# A minibinder against a Vibrionaceae integrating conjugative element protein

The target was an integrating conjugative element protein from Vibrionaceae.

Target sequence: MIRLFLILSMIVSTQVVAQTPRAMEWQGIPLSIVLDPHQESILDIGEPVSIAIPAHLNHTLTVSSLGGRIYLTANSDFDVARVHLKRLNSGEMLLLDVSAKTGAMMPKKVDIILPSNQAEPVESTPDLALEHQQNLQMAPEALLIRYAMQSLYSPMHAIEPLPGVMRSPMGLPKDVSSVVFAKWRVNARPIAAWQWQNSVVTAVQLSNLANQREPLDPRLVTLGGQCLVSRCQVAFSHPELGPAGSELSSVTAFIVTPGPLSTHLMPTPEFVPRPGGKR

Starting binder: MLSKEELEEIVKTQLKPNIKKFKETFVKPRQKHLEKLKKENPKEAEEYPKNVLESFVNRSVKALEKTYDEELDEEKLEFFKKLVKKTFKKIVK

This is the structural model for those sequences.
Amino acid sequence: MIRLFLILSMIVSTQVVAQTPRAMEWQGIPLSIVLDPHQESILDIGEPVSIAIPAHLNHTLTVSSLGGRIYLTANSDFDVARVHLKRLNSGEMLLLDVSAKTGAMMPKKVDIILPSNQAEPVESTPDLALEHQQNLQMAPEALLIRYAMQSLYSPMHAIEPLPGVMRSPMGLPKDVSSVVFAKWRVNARPIAAWQWQNSVVTAVQLSNLANQREPLDPRLVTLGGQCLVSRCQVAFSHPELGPAGSELSSVTAFIVTPGPLSTHLMPTPEFVPRPGGKR
Amino acid sequence: MLSKEELEEIVKTQLKPNIKKFKETFVKPRQKHLEKLKKENPKEAEEYPKNVLESFVNRSVKALEKTYDEELDEEKLEFFKKLVKKTFKKIVK
Repeated sequence: MIRLFLILSMIVSTQVVAQTPRAMEWQGIPLSIVLDPHQESILDIGEPVSIAIPAHLNHTLTVSSLGGRIYLTANSDFDVARVHLKRLNSGEMLLLDVSAKTGAMMPKKVDIILPSNQAEPVESTPDLALEHQQNLQMAPEALLIRYAMQSLYSPMHAIEPLPGVMRSPMGLPKDVSSVVFAKWRVNARPIAAWQWQNSVVTAVQLSNLANQREPLDPRLVTLGGQCLVSRCQVAFSHPELGPAGSELSSVTAFIVTPGPLSTHLMPTPEFVPRPGGKR
Repeated sequence: MLSKEELEEIVKTQLKPNIKKFKETFVKPRQKHLEKLKKENPKEAEEYPKNVLESFVNRSVKALEKTYDEELDEEKLEFFKKLVKKTFKKIVK
């Protein structure tokens, strides 16, 4: 009797050791995630979220949020830490207990299942349908941003292929802060661009010049051209910039435009040098 | 070095045409979007014009300094920014 009960308990404990299943249901308790370093892991939330990580992980855990997916890459082993996700649509907090251990058995993608007890969602016109596509599906734009992010921050073997993607000339000023990121006091250096079909993703390194934290809201980015009719997709590697000179003072923005970003910039004032003066 | 009097002249004679062009090429095409935003998110609609103005001011400073190969000192920079903001608000209402 006692030996059989103990054996059943050990068997149950052994089955629970499969620490990162392919799907996890949020039930109000922190979800346990064990990453394998140098491998990108995807958490599919199904809706837009923001991410907050403990400051001691700023150099060891790379995170980004896009299209209802969270991209996590551990650069080394680390002990369990609390990561906070905020559902942007509802403001509800989700909690993850994230650790990293070499050799951890982590699925490439884990589906996060959120309980559905809500009344009928508010439905609007075509704008809702477009927003839904941007936030909940791997739309072409989301795939392109993921590719760009992996190309910048993942080892070459961890970059998921995107057939037909190619590097794109940028044709941009060395600093686009006054044009695209006017809300923030930043340096904004374009670093790379990729084209896939008719979409171009441009990666821009933001460096905070302010001595205070600056929240990054994609809706405050100003673009022209076709982005006037519908909001072009913007993603940030972190939801805020830390104070100038701090470890979080730099963030990468990813901007997806129909055609090159250079065709979507705010017009620049033109001045004429003094007659007879130096040029 | 650019004097305050030269900065005033540049604003009156050069920046005003630039602001009129900016109104036609950037502000007017976005007016329909802004009206929709006022209904859907009034707080964001209040901030959008402020962000546009700040961007235009910053671009004006960078373009001026590049054209004249000169960094404005703090006093002249603040003076110029005030002139640009005042002129912009007068033309772009």

All structures and binding outcomes here were computed, and none was tested by experiment.

## Helices 1 and 3 and the target's loops

The first mutant, Phe26Tyr with Lys62Tyr, was predicted to leave binding essentially unchanged. The binder's Tyr26 kept the old ring's contacts with target Met266 and Pro267 and added Gly224. Tyr62 rested against target Ser178, which the lysine had only grazed. The starting design remained the parent sequence.

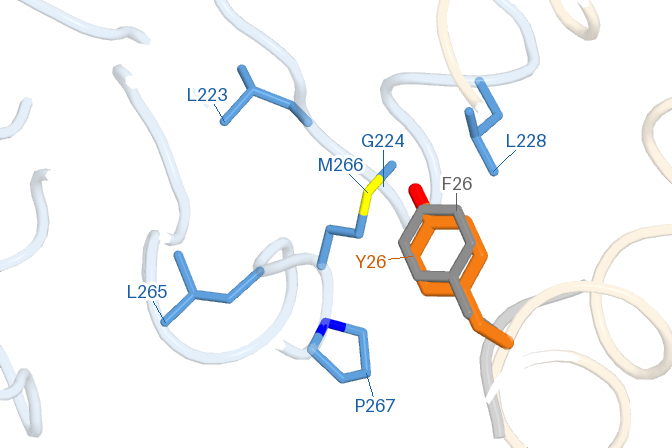
Phe26Tyr near target Gly224, Met266 and Pro267, with the old binder overlaid on the new pose; the old side chain is gray, the new one orange and target residues blue. These views use one predicted model apiece and draw its polar contacts as dashes; some don't hold up in repeat predictions, and the text doesn't count them.

With Lys62Arg applied alone, predicted binding went up sharply. The arginine lay along target Ser178, Ala182 and Arg185 and hydrogen-bonded to the backbone of Ala182 and Trp184. Its guanidinium group offers more hydrogen-bond donors than lysine does, which probably suited this loop despite the like charge of Arg185. Binder Glu65 also gained a salt bridge to Arg185. This mutant became the parent sequence.

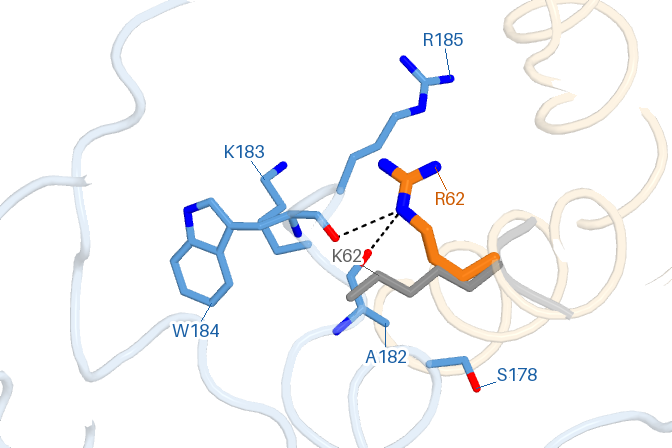
Lys62Arg beside target Ser178, Ala182, Trp184 and Arg185, with the old binder overlaid on the new pose.

Lys66Ile appeared to have little effect on modelled binding and was not kept. The isoleucine gave up a salt bridge to target Asp175 and only brushed Ser177 and Ser178. Binder Arg62 traded its backbone partners for target Val186, and new contacts elsewhere may have offset the losses.

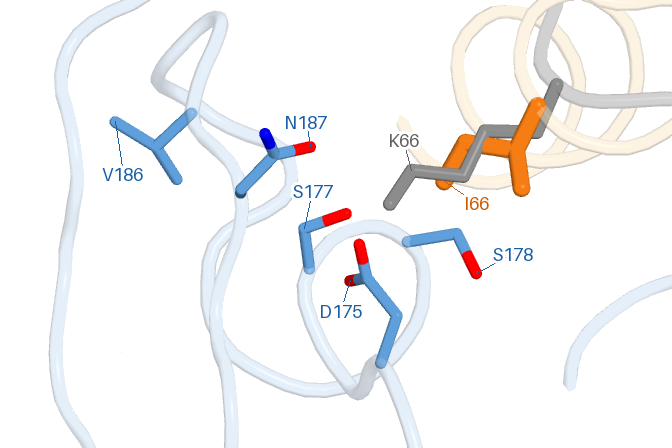
Lys66Ile near target Asp175, Ser177 and Ser178.

The predicted effect of Phe26Ile with Arg62Val was a large drop in binding. Binder Ile26 still touched target Leu228 and Pro267 but lost Met266. Val62 reached only Ser178, and the arginine's hydrogen bonds disappeared along with the bridge from binder Glu65 to target Arg185. Losing the arginine was a plausible cause, though either swap could have contributed.

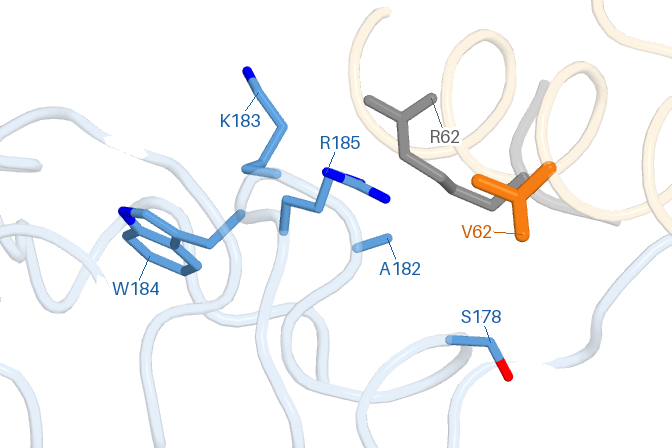
Arg62Val facing target Ser178, Ala182, Trp184 and Arg185.

The mutant carrying Leu64Phe and Glu65Ala was computed to bind far worse. Binder Phe64 touched target Phe271 as the leucine had, while Ala65 could not form the salt bridge to target Arg185. Binder Leu15 also came away from target Pro269. Crowding by the larger ring and the missing charge were both possible explanations.

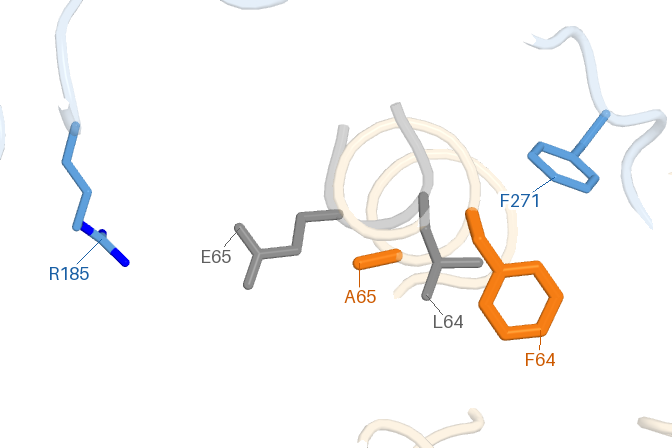
Leu64Phe and Glu65Ala with target Phe271 and Arg185.

## The edge near target Val229

Glu44Gly made no real difference to predicted binding and was not carried forward. Glutamate and glycine alike only skimmed target Val229, suggesting that this binder position contributed little to the interface.

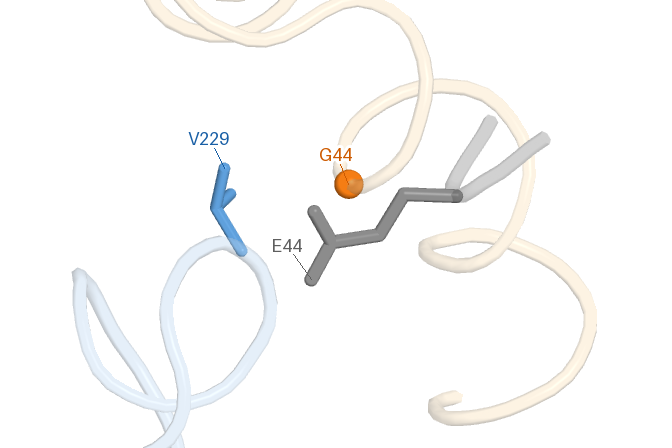
Glu44Gly near target Val229.

## Helix 3 along the target surface

When Tyr68Ile was applied, predicted binding fell steeply. The binder's tyrosine had hydrogen-bonded to the backbone of target Val272 and leaned against Arg274, whereas isoleucine made no lasting contact. The site probably needed the ring's reach and its hydroxyl, neither of which isoleucine could supply.

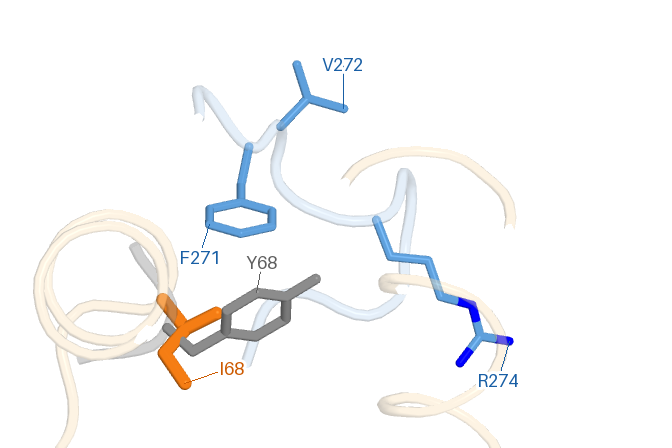
Tyr68Ile near target Phe271, Val272 and Arg274.

Arg59Lys with Asp69Asn appeared to impair binding in the model. Binder Arg59 had lain against target Val179, Met266 and Thr268 and hydrogen-bonded to the backbone of Pro267. Lysine bonded instead to Thr268 and the backbone of Val179 and Met266, but kept close packing only with Met266. Binder residue 69 stayed off the target in either form. Arginine's broad, flat end may have filled the site better, although this pair did not isolate it.

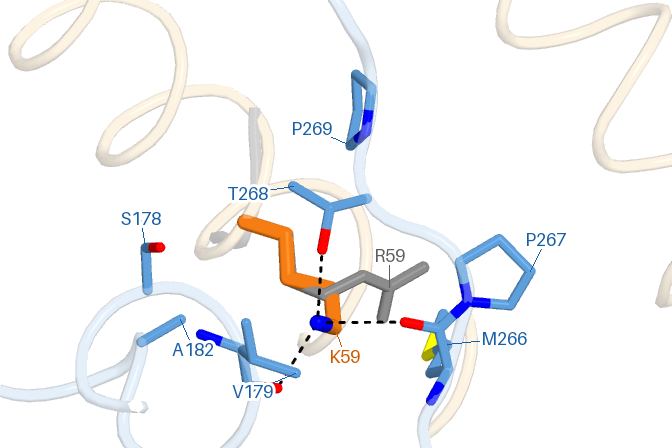
Arg59Lys among target Val179, Met266, Pro267 and Thr268.

For Arg62Leu, computed binding was greatly reduced relative to the parent sequence. Leucine still touched target Ser178 and Ala182 but offered no side-chain hydrogen bonds, and binder Glu65 again lost target Arg185. Taken with the lysine, tyrosine and valine mutants, this suggested that neither bulk nor positive charge could substitute for arginine's hydrogen-bonding geometry.

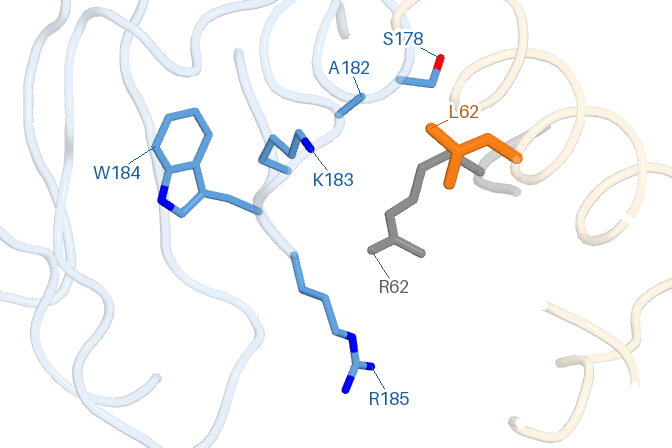
Arg62Leu beside target Ser178, Ala182, Trp184 and Arg185.

The mutant combining Ala63Ser and Lys90Glu was predicted to bind better. Binder Ser63 kept alanine's contact with target Phe271 and added a hydrogen bond to the backbone of Pro269, as a small hydroxyl can in a tight space. Binder residue 90, on helix 4, was away from the target before and after. Binder Lys66 gained hydrogen bonds to target Val186 and Asn187, and the backbone of binder Arg62 gained one to target Ser178. The serine offered the more direct explanation, but neither swap was tested alone. Both passed into the new parent sequence.

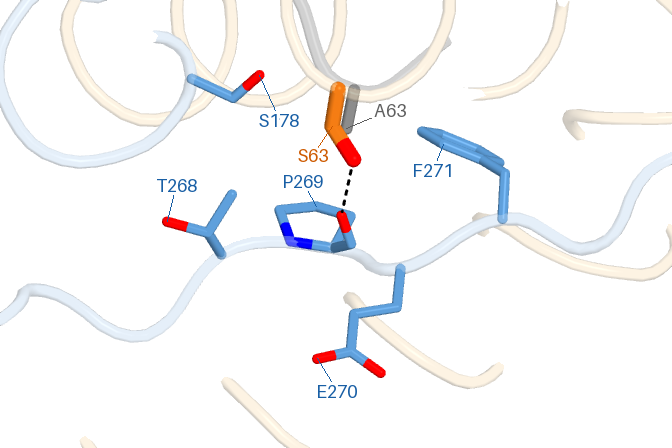
Ala63Ser beside target Pro269 and Phe271.

## The Pro267–Phe271 stretch and the loop after helix 3

Leu15Glu severely weakened predicted binding. The binder's leucine had sat against target Pro269 and Phe271, and with glutamate the complex could not be modelled reliably, so there were no new contacts to interpret. Burying a carboxylate against these nonpolar rings would probably have been costly.

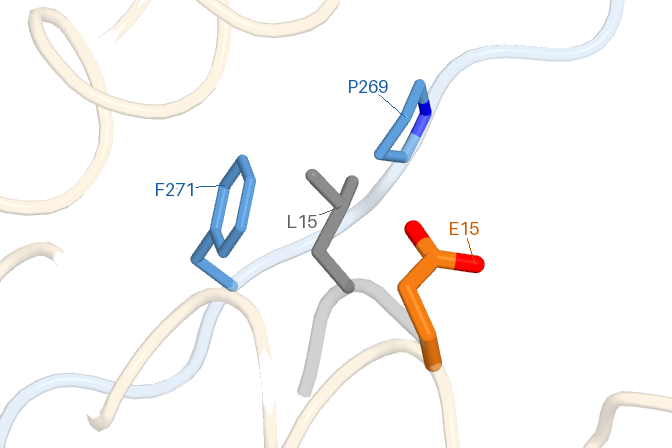
Leu15Glu near target Pro269 and Phe271, with the mutant overlaid on the parent sequence's pose.

With Phe22Leu and Leu72Pro together, predicted binding went down markedly. Binder Leu22 preserved the contact with target Pro267, although neighbouring Phe26 lost it. The backbone of binder Leu72 had hydrogen-bonded to target Arg185, and Pro72 made no persistent contact. Proline lacks an amide hydrogen and restricts the backbone, so it may have disturbed this loop, but the smaller residue at 22 could also have mattered.

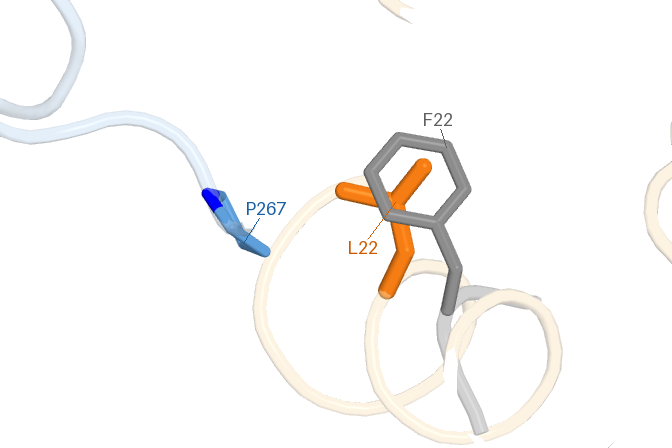
Phe22Leu beside target Pro267.

Asn18Asp with Leu64Ile appeared to reduce modelled binding. Binder Asn18 had rested on target Pro269, while aspartate only grazed Pro269 and Glu270, perhaps repelled by the latter's charge. Binder Ile64 still touched target Phe271, though its branched side chain suits a helix less well than leucine's. Binder Glu54 also lost its salt bridge to target Lys183. Neither swap could be singled out.

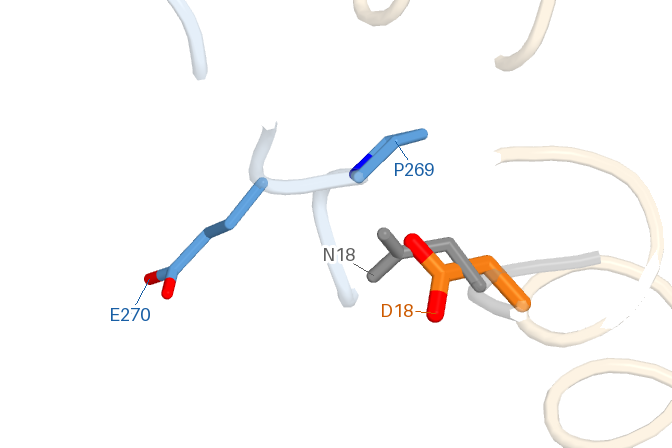
Asn18Asp near target Pro269 and Glu270.

The computed effect of Glu6Gln with Leu72Lys was a large loss of binding. Binder residue 6 had only glancing contact with target Arg274 in either form. Lys72 lost the backbone bond to target Arg185 and merely brushed Leu209 and Asn211, while binder Arg62 and Lys66 lost their bonds to target Ser178, Val186 and Asn187. The loop may have shifted, though the removed charge at position 6 could not be excluded.

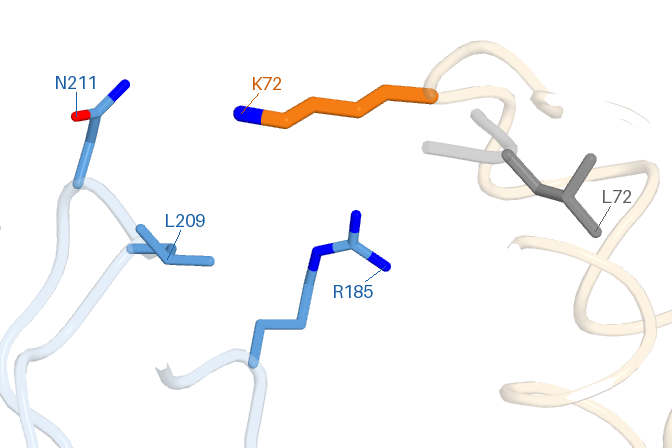
Leu72Lys near target Arg185, Leu209 and Asn211.

The Leu72Trp mutant was predicted to bind far worse. Tryptophan found no stable partner, the backbone bond to target Arg185 vanished, and binder Arg59, Arg62 and Lys66 all lost hydrogen bonds. Since proline, lysine and tryptophan each lost the Arg185 bond, leucine probably helped hold the binder's loop in position. The contacts did not reveal how its side chain did so.

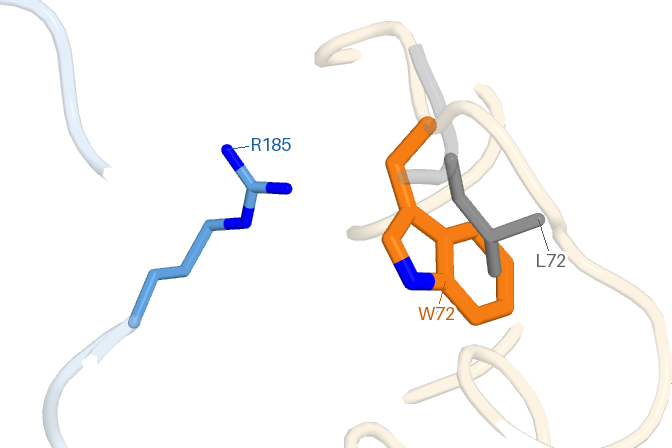
Leu72Trp near target Arg185.

## What this target wants from a binder

The best design carried Lys62Arg, Ala63Ser and Lys90Glu. It had a confidently modelled interface and was predicted to bind far better than the starting binder.

Final binder: MLSKEELEEIVKTQLKPNIKKFKETFVKPRQKHLEKLKKENPKEAEEYPKNVLESFVNRSVRSLEKTYDEELDEEKLEFFKKLVKKTFKEIVK

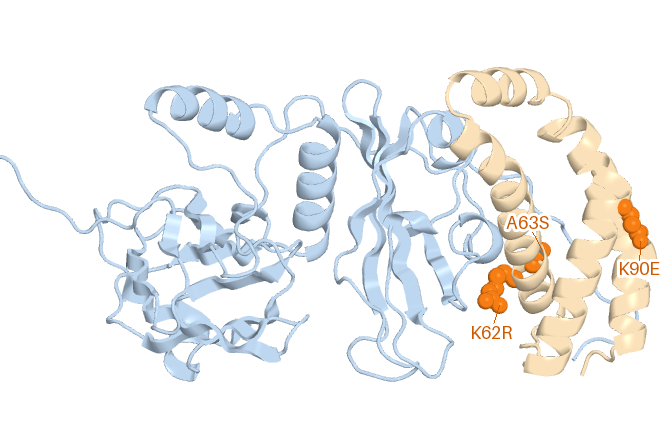
The whole final complex, with the target pale blue, the binder pale orange and the side chains of Lys62Arg, Ala63Ser and Lys90Glu as orange spheres.

The predictions favored nonpolar cover over the target's Met266–Phe271 stretch, supplied by binder Leu15, Phe22, Phe26 and Leu64, together with side chains able to hydrogen-bond to the target's backbone. Single swaps gave the clearest support for Leu15, for Arg62 at the target's Ala182–Arg185 loop, for Tyr68 reaching target Val272, and for Leu72 in the binder's loop. Paired swaps lent weaker support to arginine at binder position 59, a small hydroxyl at 63, a neutral amide at 18 and an acid at 65 facing target Arg185.

The models tolerated glycine at binder position 44, isoleucine at 66 and, in a pair, tyrosine at 26. They disfavored an acid at 15, short aliphatic side chains at 62 or 68, and every replacement tried for Leu72.